# Remodelling a nanobody interface on a RloB family protein

## The starting design and how it sits

The target is a RloB family protein from an unclassified *Kitasatospora*, possibly one domain of it. The binder is a nanobody, numbered sequentially along its chain.

Target sequence: MSDFRRRIPRSRKEVCRRVFRSRLLVFCASKKTEKQYLQELKSETKNMTVSIKVVAEPGDPLSVVRAARKYWKANVDDFDACWVVTDVDDFDLTAARQEARQAGIGLAVSDPCFEYWLLLHFRSHDSHLSSYKSVERLLAKHVPGYDKSDLDFSPFKGGVADAVERARKRWDECEGLADRNPSTRMHEIVSEMLA

Starting nanobody sequence: EVQLQASGGGFVQPGGSLRLSCAASGATSSTYTAGWFRQAPGKEREFVSAIGSEGSDFHYYADSVKGRFTISRDNSKNTVYLQMNSLRAEDTATYYCAWTRRFLARGSYDYWGQGTQVTVSS

The predicted pose of the binder on its target:
Amino acid sequence: MSDFRRRIPRSRKEVCRRVFRSRLLVFCASKKTEKQYLQELKSETKNMTVSIKVVAEPGDPLSVVRAARKYWKANVDDFDACWVVTDVDDFDLTAARQEARQAGIGLAVSDPCFEYWLLLHFRSHDSHLSSYKSVERLLAKHVPGYDKSDLDFSPFKGGVADAVERARKRWDECEGLADRNPSTRMHEIVSEMLA
Amino acid sequence: EVQLQASGGGFVQPGGSLRLSCAASGATSSTYTAGWFRQAPGKEREFVSAIGSEGSDFHYYADSVKGRFTISRDNSKNTVYLQMNSLRAEDTATYYCAWTRRFLARGSYDYWGQGTQVTVSS
């Protein structure tokens, strides 16, 4: 008589849809772009079982992880998972990865940058991307007016599920590789929001 | 279908050790987040520890058990372990393992095993 399922409320369906399956805390290393994306996606999704709080915390990856860790520790009962969204850039991520691991924080890295995640809304791309400029050129073919300082979500809206699948596949193919360019872990956050 | 079997509970004196096991069928351990939860009579279920999928590579512990408990994974046996050292009377509970594909440290997991009893008594 120790089946834990019988000790959970008789049905999650009996509890109003306001009961969250996941309560996400997400710190974003840029001033605006990632936060704007996630907030717009939240407003477009019909998934009432996931809540998300997004904090823009500009800085290097380690400082953002430390800020996220501090905030989550002070609010541990409010969130089920914590993420930091950051680019590879020229940073050495070793210390940030180690601190995130110790704190149970997910590190959603985009290599080379977040715009690779945005590109995946329109197409797959597995060939090396040397810089933000390389990614911007490809993205511009699909979103000619792309402005990272003022994100227009509408062009991306229809491609979110495809981006999740493309990112997941590429991420898995890169497992164990020293060079993960290009790849992004954004699919883990976004798939949870869509579920 | 994912099925989980928790085992390894028992009676132990304060300061003693036990190792709990959570063996799975219907799923590959390396792609899941695995967690341990516990519930003492008359109390709410509480989080104990979690280990991320291999891609996530995280370990997370409730403050009450940090430094005494260690969560680990053996993919060759499709099993997650909880090594419990320096056990105290307040660790007495039914322990449950749970798995999810989602990245969670805490909260409500998707698949649950039957519990295994741990009793710490002088």
């Amino acid at each position: 008589m120790s089946d834990f399922r019988r000790r959970i409320p008789r049905s999650r369906k009996e509890v109003c849809r306001r009961v969250f399956r996941s309560r996400l805390l997400v710190f974003c290393a840029s001033k605006k772009t990632e936060k704007q994306y996630l907030q717009e996606l939240k407003s477009e999704t019909k998934n009432m079982t996931v809540s998300i709080k997004v904090v823009a915390e500009p800085g290097d990856p380690l400082s953002v992880v430390r800020a996220a860790r501090k905030y989550w520790k002070a609010n541990v009962d409010d969130f089920d998972a914590c993420w930091v969204v950051t680019d590879v850039d020229d940073f050495d991520l070793t210390a940030a990865r180690q601190e995130a691991r110790q704190a149970g924080i997910g590190l959603a890295v985009s290599d080379p940058c977040f715009e690779y995640w945005l590109l995946l809304h329109f197409r797959s791309h597995d060939s090396h991307l040397s810089s933000y400029k390389s990614v911007e050129r490809l993205l511009a073919k699909h979103v000619p007016g792309y402005d990272k300082s003022d994100l227009d979500f509408s062009p991306f809206k229809g491609g979110v599920a495809d981006a999740v699948e493309r990112a997941r596949k590429r991420w898995d193919e890169c497992e164990g590789l020293a060079d993960r360019n290009p790849s992004t872990r954004m699919h883990e956050i976004v798939s949870e929001m869509l579920a | 279908e994912v099925q989980l079997q928790a085992s390894g509970g028992g009676f132990v004196q304060p300061g003693g050790s036990l190792r709990l096991s959570c063996a799975a069928s219907g799923a590959t351990s390396s792609t899941y987040t695995a967690g341990w939860f516990r519930q003492a009579p008359g109390k709410e279920r509480e989080f104990v520890s979690a280990i991320g999928s291999e891609g996530s590579d995280f370990h997370y512990y409730a403050d009450s058990v940090k430094g005494r408990f260690t969560i680990s994974r053996d993919n060759s046996k499709n099993t997650v372990y909880l090594q419990m050292n320096s056990l105290r009377a307040e660790d007495t509970a039914t322990y449950y393992c749970a798995w999810t594909r989602r990245f969670l440290a805490r909260g409500s997991y998707d698949y649950w095993g039957q519990g295994t009893q741990v009793t710490v008594s002088s």

All structures and effects described here come from computation on modelled interfaces; no experiment has tested them.

In the starting model, the nanobody's CDR2 and CDR3 make most of the contacts. In CDR2, Ser56 hydrogen-bonds to target Arg185, Asp57 pairs with target Arg101, and Phe58 lies against Arg101 and Gly104 of the target. In CDR3, Arg102 forms a salt bridge with target Glu192 despite the nearby positive charge of target Arg21. Phe103 sits against target Trp83, Ile105 and Gly106, while Ala105 and Arg106 share backbone hydrogen bonds with target Asp80. Framework residue Tyr60 rests on target Trp72.

## CDR2 and CDR3 between Arg185 and Asp80

The complex between the target and the variant carrying S56R, L104F, R106V and S108D is predicted to bind far less tightly than the starting design, which is kept. Ser56 originally hydrogen-bonds to target Arg185, and Arg106 contacts target Val76 and Asp80. Leu104 and Ser108 make only slight contacts. None of the four new side chains settles into a dependable modelled position. S56R places a positive charge near Arg185, so repulsion may contribute, but the four effects cannot be separated.

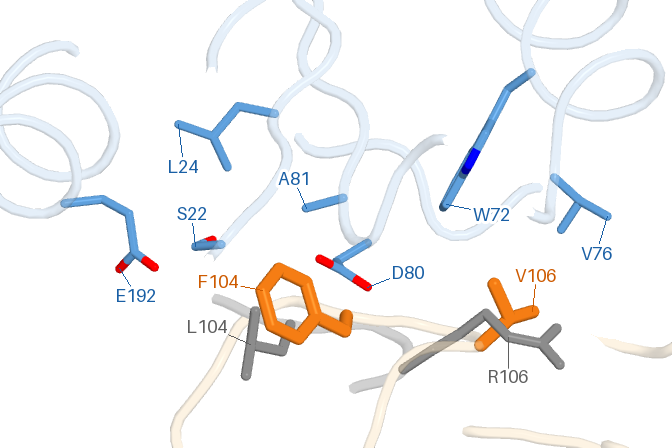
Close-up of R106V and L104F near target residues Trp72, Val76, Asp80 and Glu192, with the old side chains gray, the new ones orange and the target's residues blue. Throughout, dashed lines are the polar contacts of just the one model drawn; some don't hold up in repeat predictions, and the text doesn't count them.

Swap G55E; predicted standing against the best design so far: it outperforms it, and is carried forward. Gly55, in CDR2, has no steady contact with the target. Glu55 hydrogen-bonds to target Trp171, although it also comes near the like-charged Glu175. The new hydrogen bond probably outweighs that unfavorable proximity.

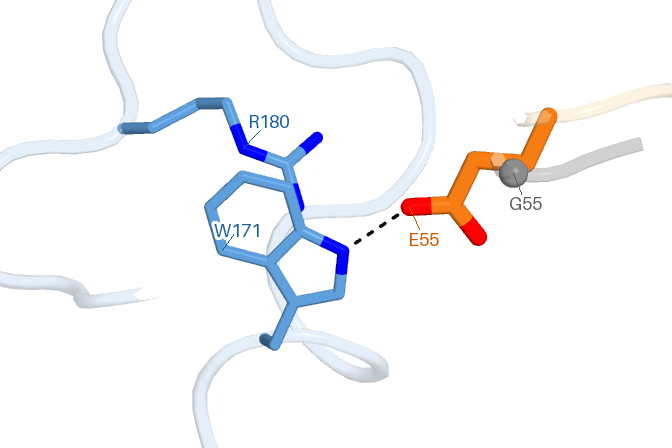
Close-up of G55E, with target residues Trp171 and Arg180.

## The Arg21 edge and the end of CDR2

If S108P is introduced, the predicted verdict for binding is impairment, so the best design so far stays unchanged. Ser108, late in CDR3, lightly touches target Arg21. Pro108 keeps that light contact and adds another with target Asp80, while the modelled pose shifts. These contacts do not explain the loss.

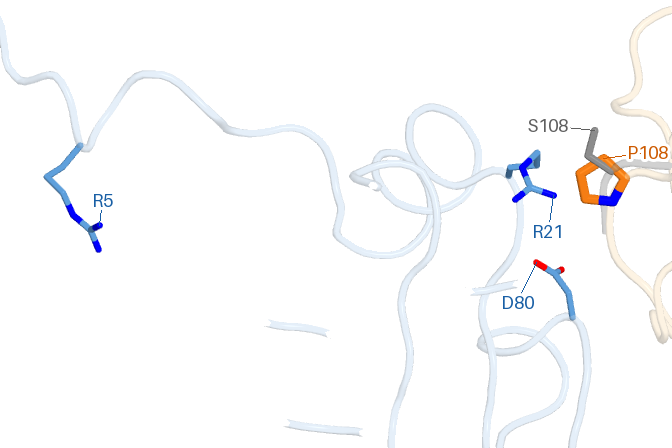
Close-up of S108P, with target residues Arg5, Arg21 and Asp80.

The complex between the target and the S108E variant is predicted to bind about as tightly as the best design so far, which is retained. Glu108 has only the same light contact with target Arg21 that Ser108 has, and forms no salt bridge in the model. The negative charge may therefore be too weakly engaged to help, even beside a positive residue.

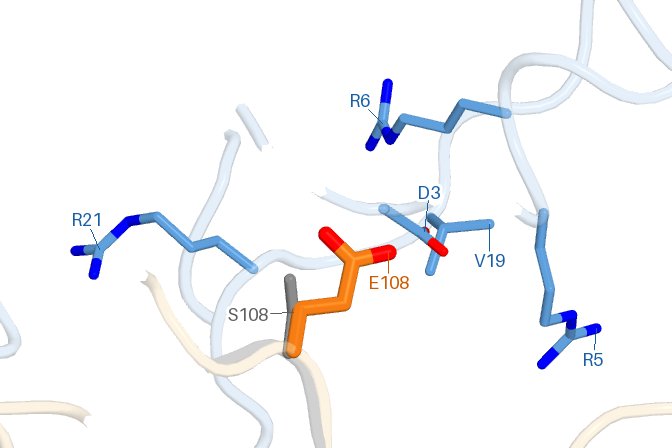
Close-up of S108E, with target residues Asp3, Arg5, Arg6, Val19 and Arg21.

Swap H59T; predicted standing against the best design so far: it roughly matches it, and is not carried forward. His59, at the end of CDR2, brushes target Arg101 and Gln102. Thr59 does the same and also reaches Gly104, with some shift in pose. Both side chains make only marginal contacts, which probably explains the small effect.

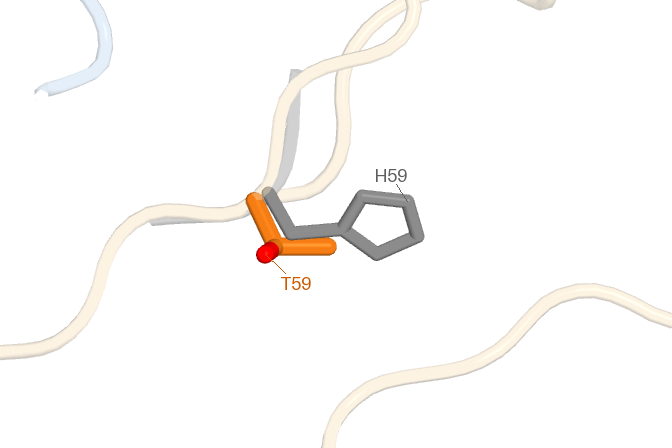
Close-up of H59T, where no target residue is close enough to be drawn.

## Phe58 and Phe103 against the target's central strand

If D57E, F103Y, L104F and S108L are introduced together, the predicted verdict for binding is severe impairment, and the best design so far remains in place. Beforehand, Asp57 lies against target Arg101, and Phe103 contacts Trp83, Ile105 and Gly106 of the target. Leu104 and Ser108 are more lightly engaged. The model gives no reliable placement for any of the replacements. Tyrosine adds a polar hydroxyl to an otherwise largely hydrophobic contact, a plausible burden, but the combination does not isolate its effect.

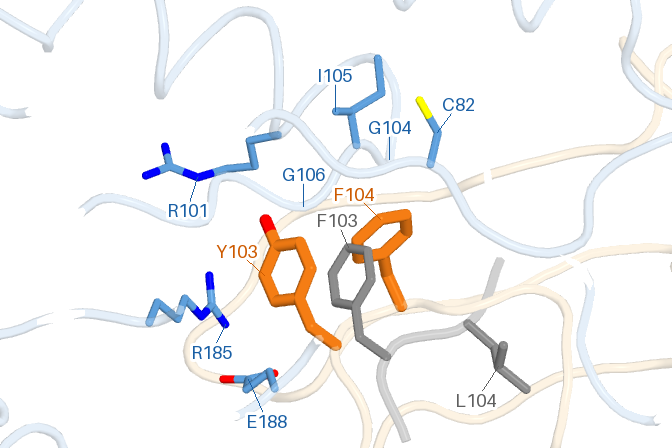
Close-up of F103Y and L104F, with target residues including Arg101, Gly104, Ile105, Gly106 and Arg185.

The complex between the target and the F58Q variant is predicted to bind far less tightly than the best design so far, which is kept. Phe58, in CDR2, lies against target Arg101 and Gly104. Gln58 has no trustworthy modelled position there. Glutamine lacks the aromatic ring and is more polar, so it likely cannot replace the broad surface that phenylalanine offers.

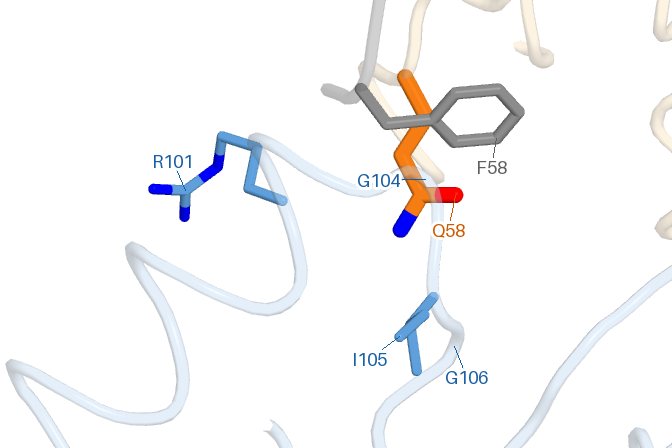
Close-up of F58Q, with target residues Arg101, Gly104, Ile105 and Gly106.

Swaps F58M, R102K, R106S and G107A; predicted standing against the best design so far: the combination falls far short of it and is dropped. In the earlier pose, Phe58 covers target Arg101 and Gly104, Arg102 pairs with Glu192, and Arg106 pairs with Asp77 while contacting Val76 and Asp80. Gly107 only grazes Asp80. All four replacements lack a credible placement. R106S removes a positive charge opposite Asp77, which may contribute, but no single swap can be blamed.

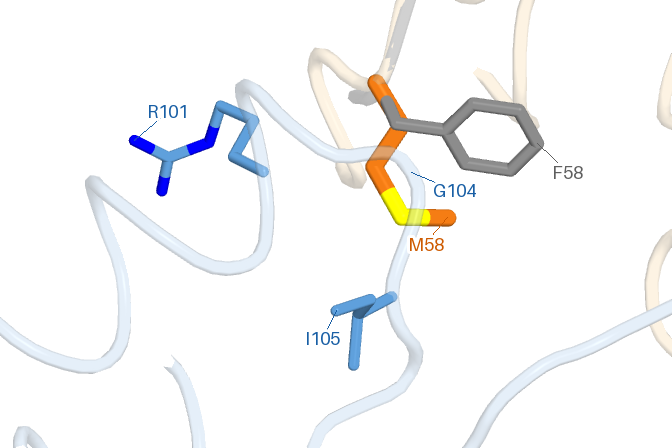
Close-up of F58M laid onto the earlier design's pose, with target residues Arg101, Gly104 and Ile105.

## Charged contacts and the Trp72 side

If T31R, S56D, A105I and S108P are introduced together, the predicted verdict for binding is large improvement, and all four are carried forward. Thr31, in CDR1, has no steady contact; Arg31 forms a salt bridge with target Glu175. Ser56 lightly touches Arg101 and Arg185, whereas Asp56 forms a salt bridge with Arg185. Ile105 keeps alanine's contact with Trp72 and its backbone hydrogen bond with Asp80. Pro108 rests more fully on Arg21, and Arg106 gains a hydrogen bond to the backbone of Val76. The two new opposite-charge pairs probably help, but the gain belongs to the combination.

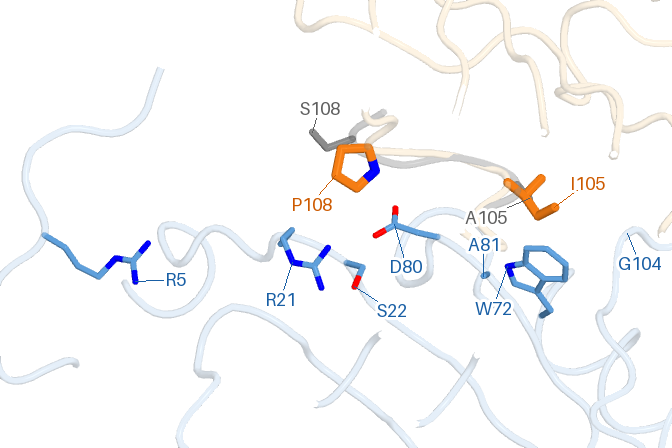
Close-up of A105I and S108P, with target residues including Arg21, Ser22, Trp72, Asp80 and Gly104.

The complex between the target and the R102Q variant is predicted to bind far less tightly than the best design so far, which stays in place. Arg102, in CDR3, forms a salt bridge with target Glu192; Gln102 makes only a light contact with it. Leu104 moves onto Glu192, while Arg106 loses its contact with Val76. Neutral glutamine cannot restore the lost charge pair, a likely reason for the decline.

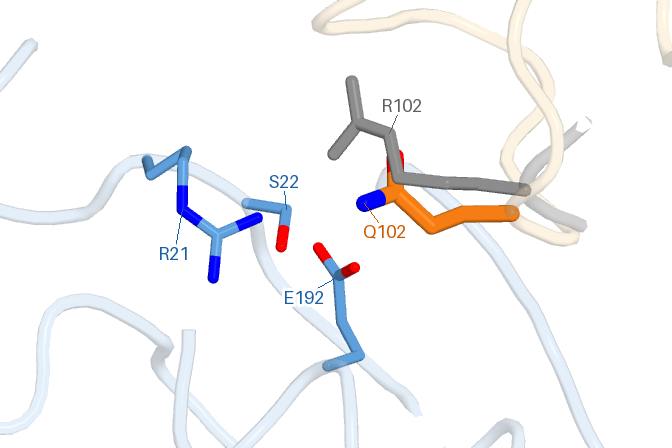
Close-up of R102Q, with target residues Arg21, Ser22 and Glu192.

Swap F103N; predicted standing against the best design so far: it underperforms it by a wide margin and is rejected. Phe103 now touches target Ala81 as well as Trp83, Ile105 and Gly106. Asn103 cannot be placed with confidence. Its small, polar side chain is probably a poor substitute for an aromatic ring against this largely hydrophobic surface.

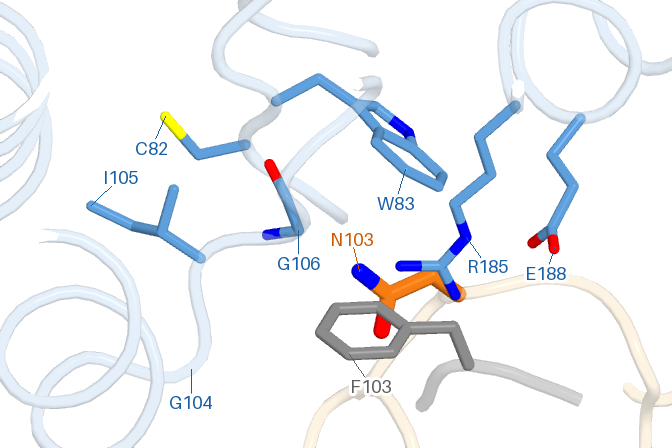
Close-up of F103N, with target residues including Trp83, Gly104, Ile105 and Gly106.

If I105H is introduced, the predicted verdict for binding is severe impairment, so Ile105 is kept. His105 retains the contact with target Trp72 and the backbone hydrogen bond with Asp80. It even adds a side-chain hydrogen bond to the backbone of Gly104. However, the pose shifts and binder Tyr60 loses its own contact with Trp72, which may outweigh the local gain.

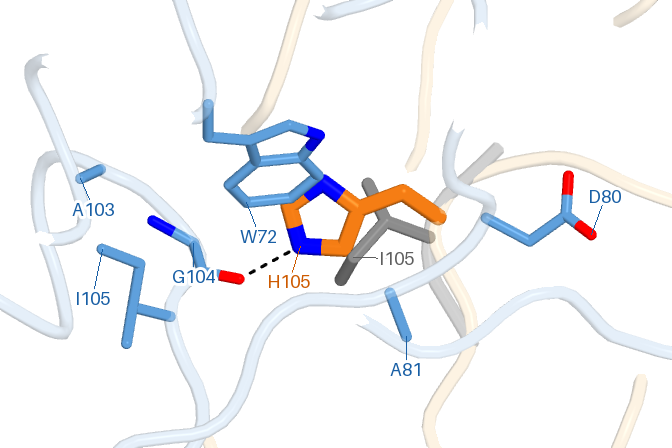
Close-up of I105H, with target residues including Trp72, Asp80, Gly104 and Ile105.

The complex between the target and the variant carrying R31K, D56A, F58G and I105T is predicted to bind far less tightly than the best design so far, which remains unchanged. Lys31 loses the steady contact that Arg31 has with target Glu175, and Ala56 loses the salt bridge with Arg185. Gly58 and Thr105 keep only slight contacts. Nearby, Glu55 gains a backbone hydrogen bond to Arg101, but Glu54 approaches like-charged Glu175. The combined loss of charge pairs and hydrophobic surface is a likely cause, though the swaps' shares are unknown.

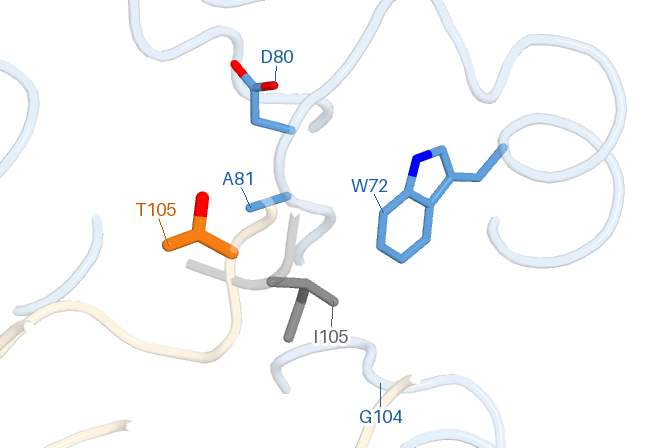
Close-up of I105T, with target residues Trp72, Asp80, Ala81 and Gly104.

## CDR3 position 104 and its neighbors

Swap L104T; predicted standing against the best design so far: it outperforms it, and Thr104 is carried forward. Leu104 has only light contacts with target residues including Ser22, Asp80 and Glu192. Thr104 instead forms a side-chain hydrogen bond to the backbone of Asp80. Ile105 also gains contact with Gly104, while Arg106 trades its Val76 contacts for one with Asp80. A small polar side chain seems better suited to this spot than leucine.

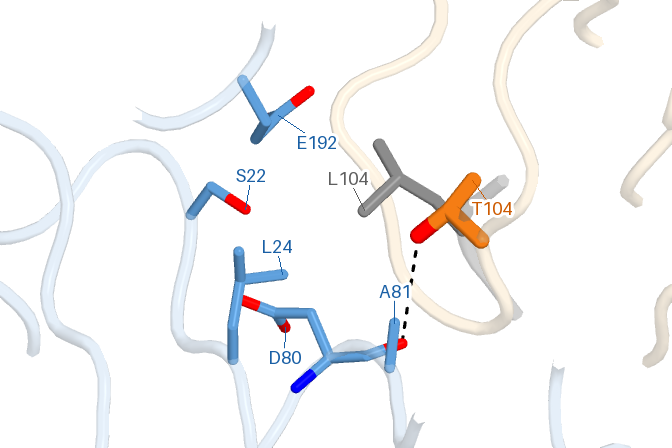
Close-up of L104T, with target residues Ser22, Leu24, Asp80, Ala81 and Glu192.

If T104R is introduced, the predicted verdict for binding is severe impairment, so Thr104 stays. Arg104 gains a hydrogen bond to target Ser22 and a salt bridge with Glu192. Yet Ile105 loses its backbone hydrogen bond with Asp80, Phe103 its contact with Ala81, and Tyr60 its contact with Trp72. The larger side chain probably disturbs more than its new contacts repay.

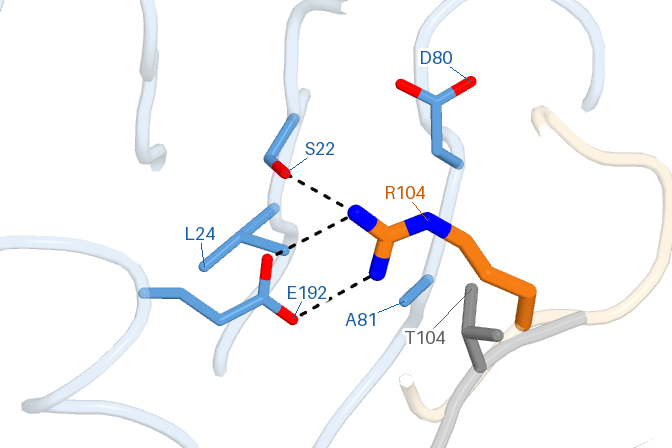
Close-up of T104R, with target residues Ser22, Leu24, Asp80, Ala81 and Glu192.

The complex between the target and the F103D variant is predicted to bind far less tightly than the best design so far, which is retained. Phe103 lies against target Ala81, Trp83, Ile105 and Gly106, but the position of Asp103 is unreliable in the model. A negative charge is likely costly beside these largely hydrophobic residues.

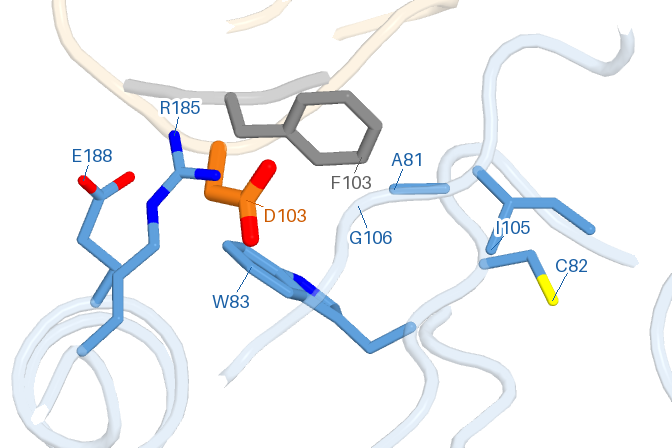
Close-up of F103D laid onto the earlier design's pose, with target residues including Ala81, Trp83, Ile105 and Gly106.

Swaps R31Y, D57Y, F58S and F103L; predicted standing against the best design so far: the combination underperforms it by a wide margin and is not adopted. Arg31 now pairs with both target Asp172 and Glu175, Asp57 lies against Arg101, Phe58 touches Gly104, and Phe103 occupies its usual hydrophobic site. The new side chains all lack a dependable placement. Losing Arg31's positive charge opposite two acids may contribute, but the individual effects remain unresolved.

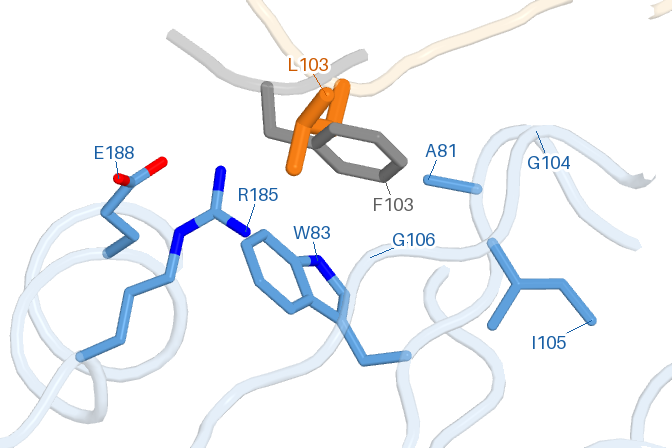
Close-up of F103L, with target residues including Ala81, Trp83, Ile105 and Gly106.

## The final interface and what the target favors

The overall best is the L104T design, which also carries G55E, T31R, S56D, A105I and S108P. It is predicted to bind far more tightly than the starting design.

Final nanobody sequence: EVQLQASGGGFVQPGGSLRLSCAASGATSSRYTAGWFRQAPGKEREFVSAIGSEEDDFHYYADSVKGRFTISRDNSKNTVYLQMNSLRAEDTATYYCAWTRRFTIRGPYDYWGQGTQVTVSS

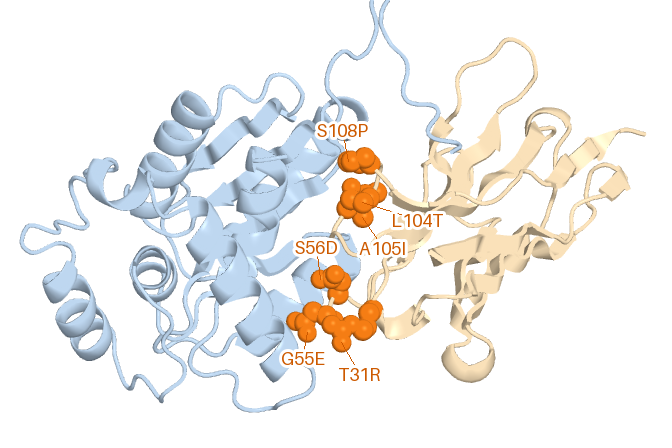
The whole final complex, with the target pale blue, the binder pale orange and the side chains that differ from the start shown as orange spheres.

The predictions favor a hydrophobic, aromatic anchor at binder position 103, against target Ala81, Trp83, Ile105 and Gly106. Phenylalanine is the choice to keep: asparagine and aspartate each fail alone, while tyrosine and leucine appear only in failing combinations. Phe58 also merits keeping near Gly104, since glutamine alone is strongly unfavorable.

Charge should complement the target. Arg102 suits Glu192, and neutral glutamine is a poor replacement. Glu55 is favored on its own and, in the final model, pairs with Arg180. Arg31 opposite Asp172 and Glu175, and Asp56 opposite Arg185, look sensible, but their support comes from combined swaps. The same caution applies to keeping Arg106 near Asp77 and Asp80.

Position 104 favors small, polar threonine over leucine or bulky arginine. Position 105 favors isoleucine over histidine, although its advantage over alanine was never isolated. Position 59 tolerates threonine, with little predicted effect. Proline at 108 depends on context: it is unfavorable alone in an earlier design, yet present in the best combination.

The main things to avoid are polar or charged replacements at 103, loss of the positive charge at 102, and new contacts that disrupt the CDR3 backbone pairing with Asp80 or Tyr60's contact with Trp72.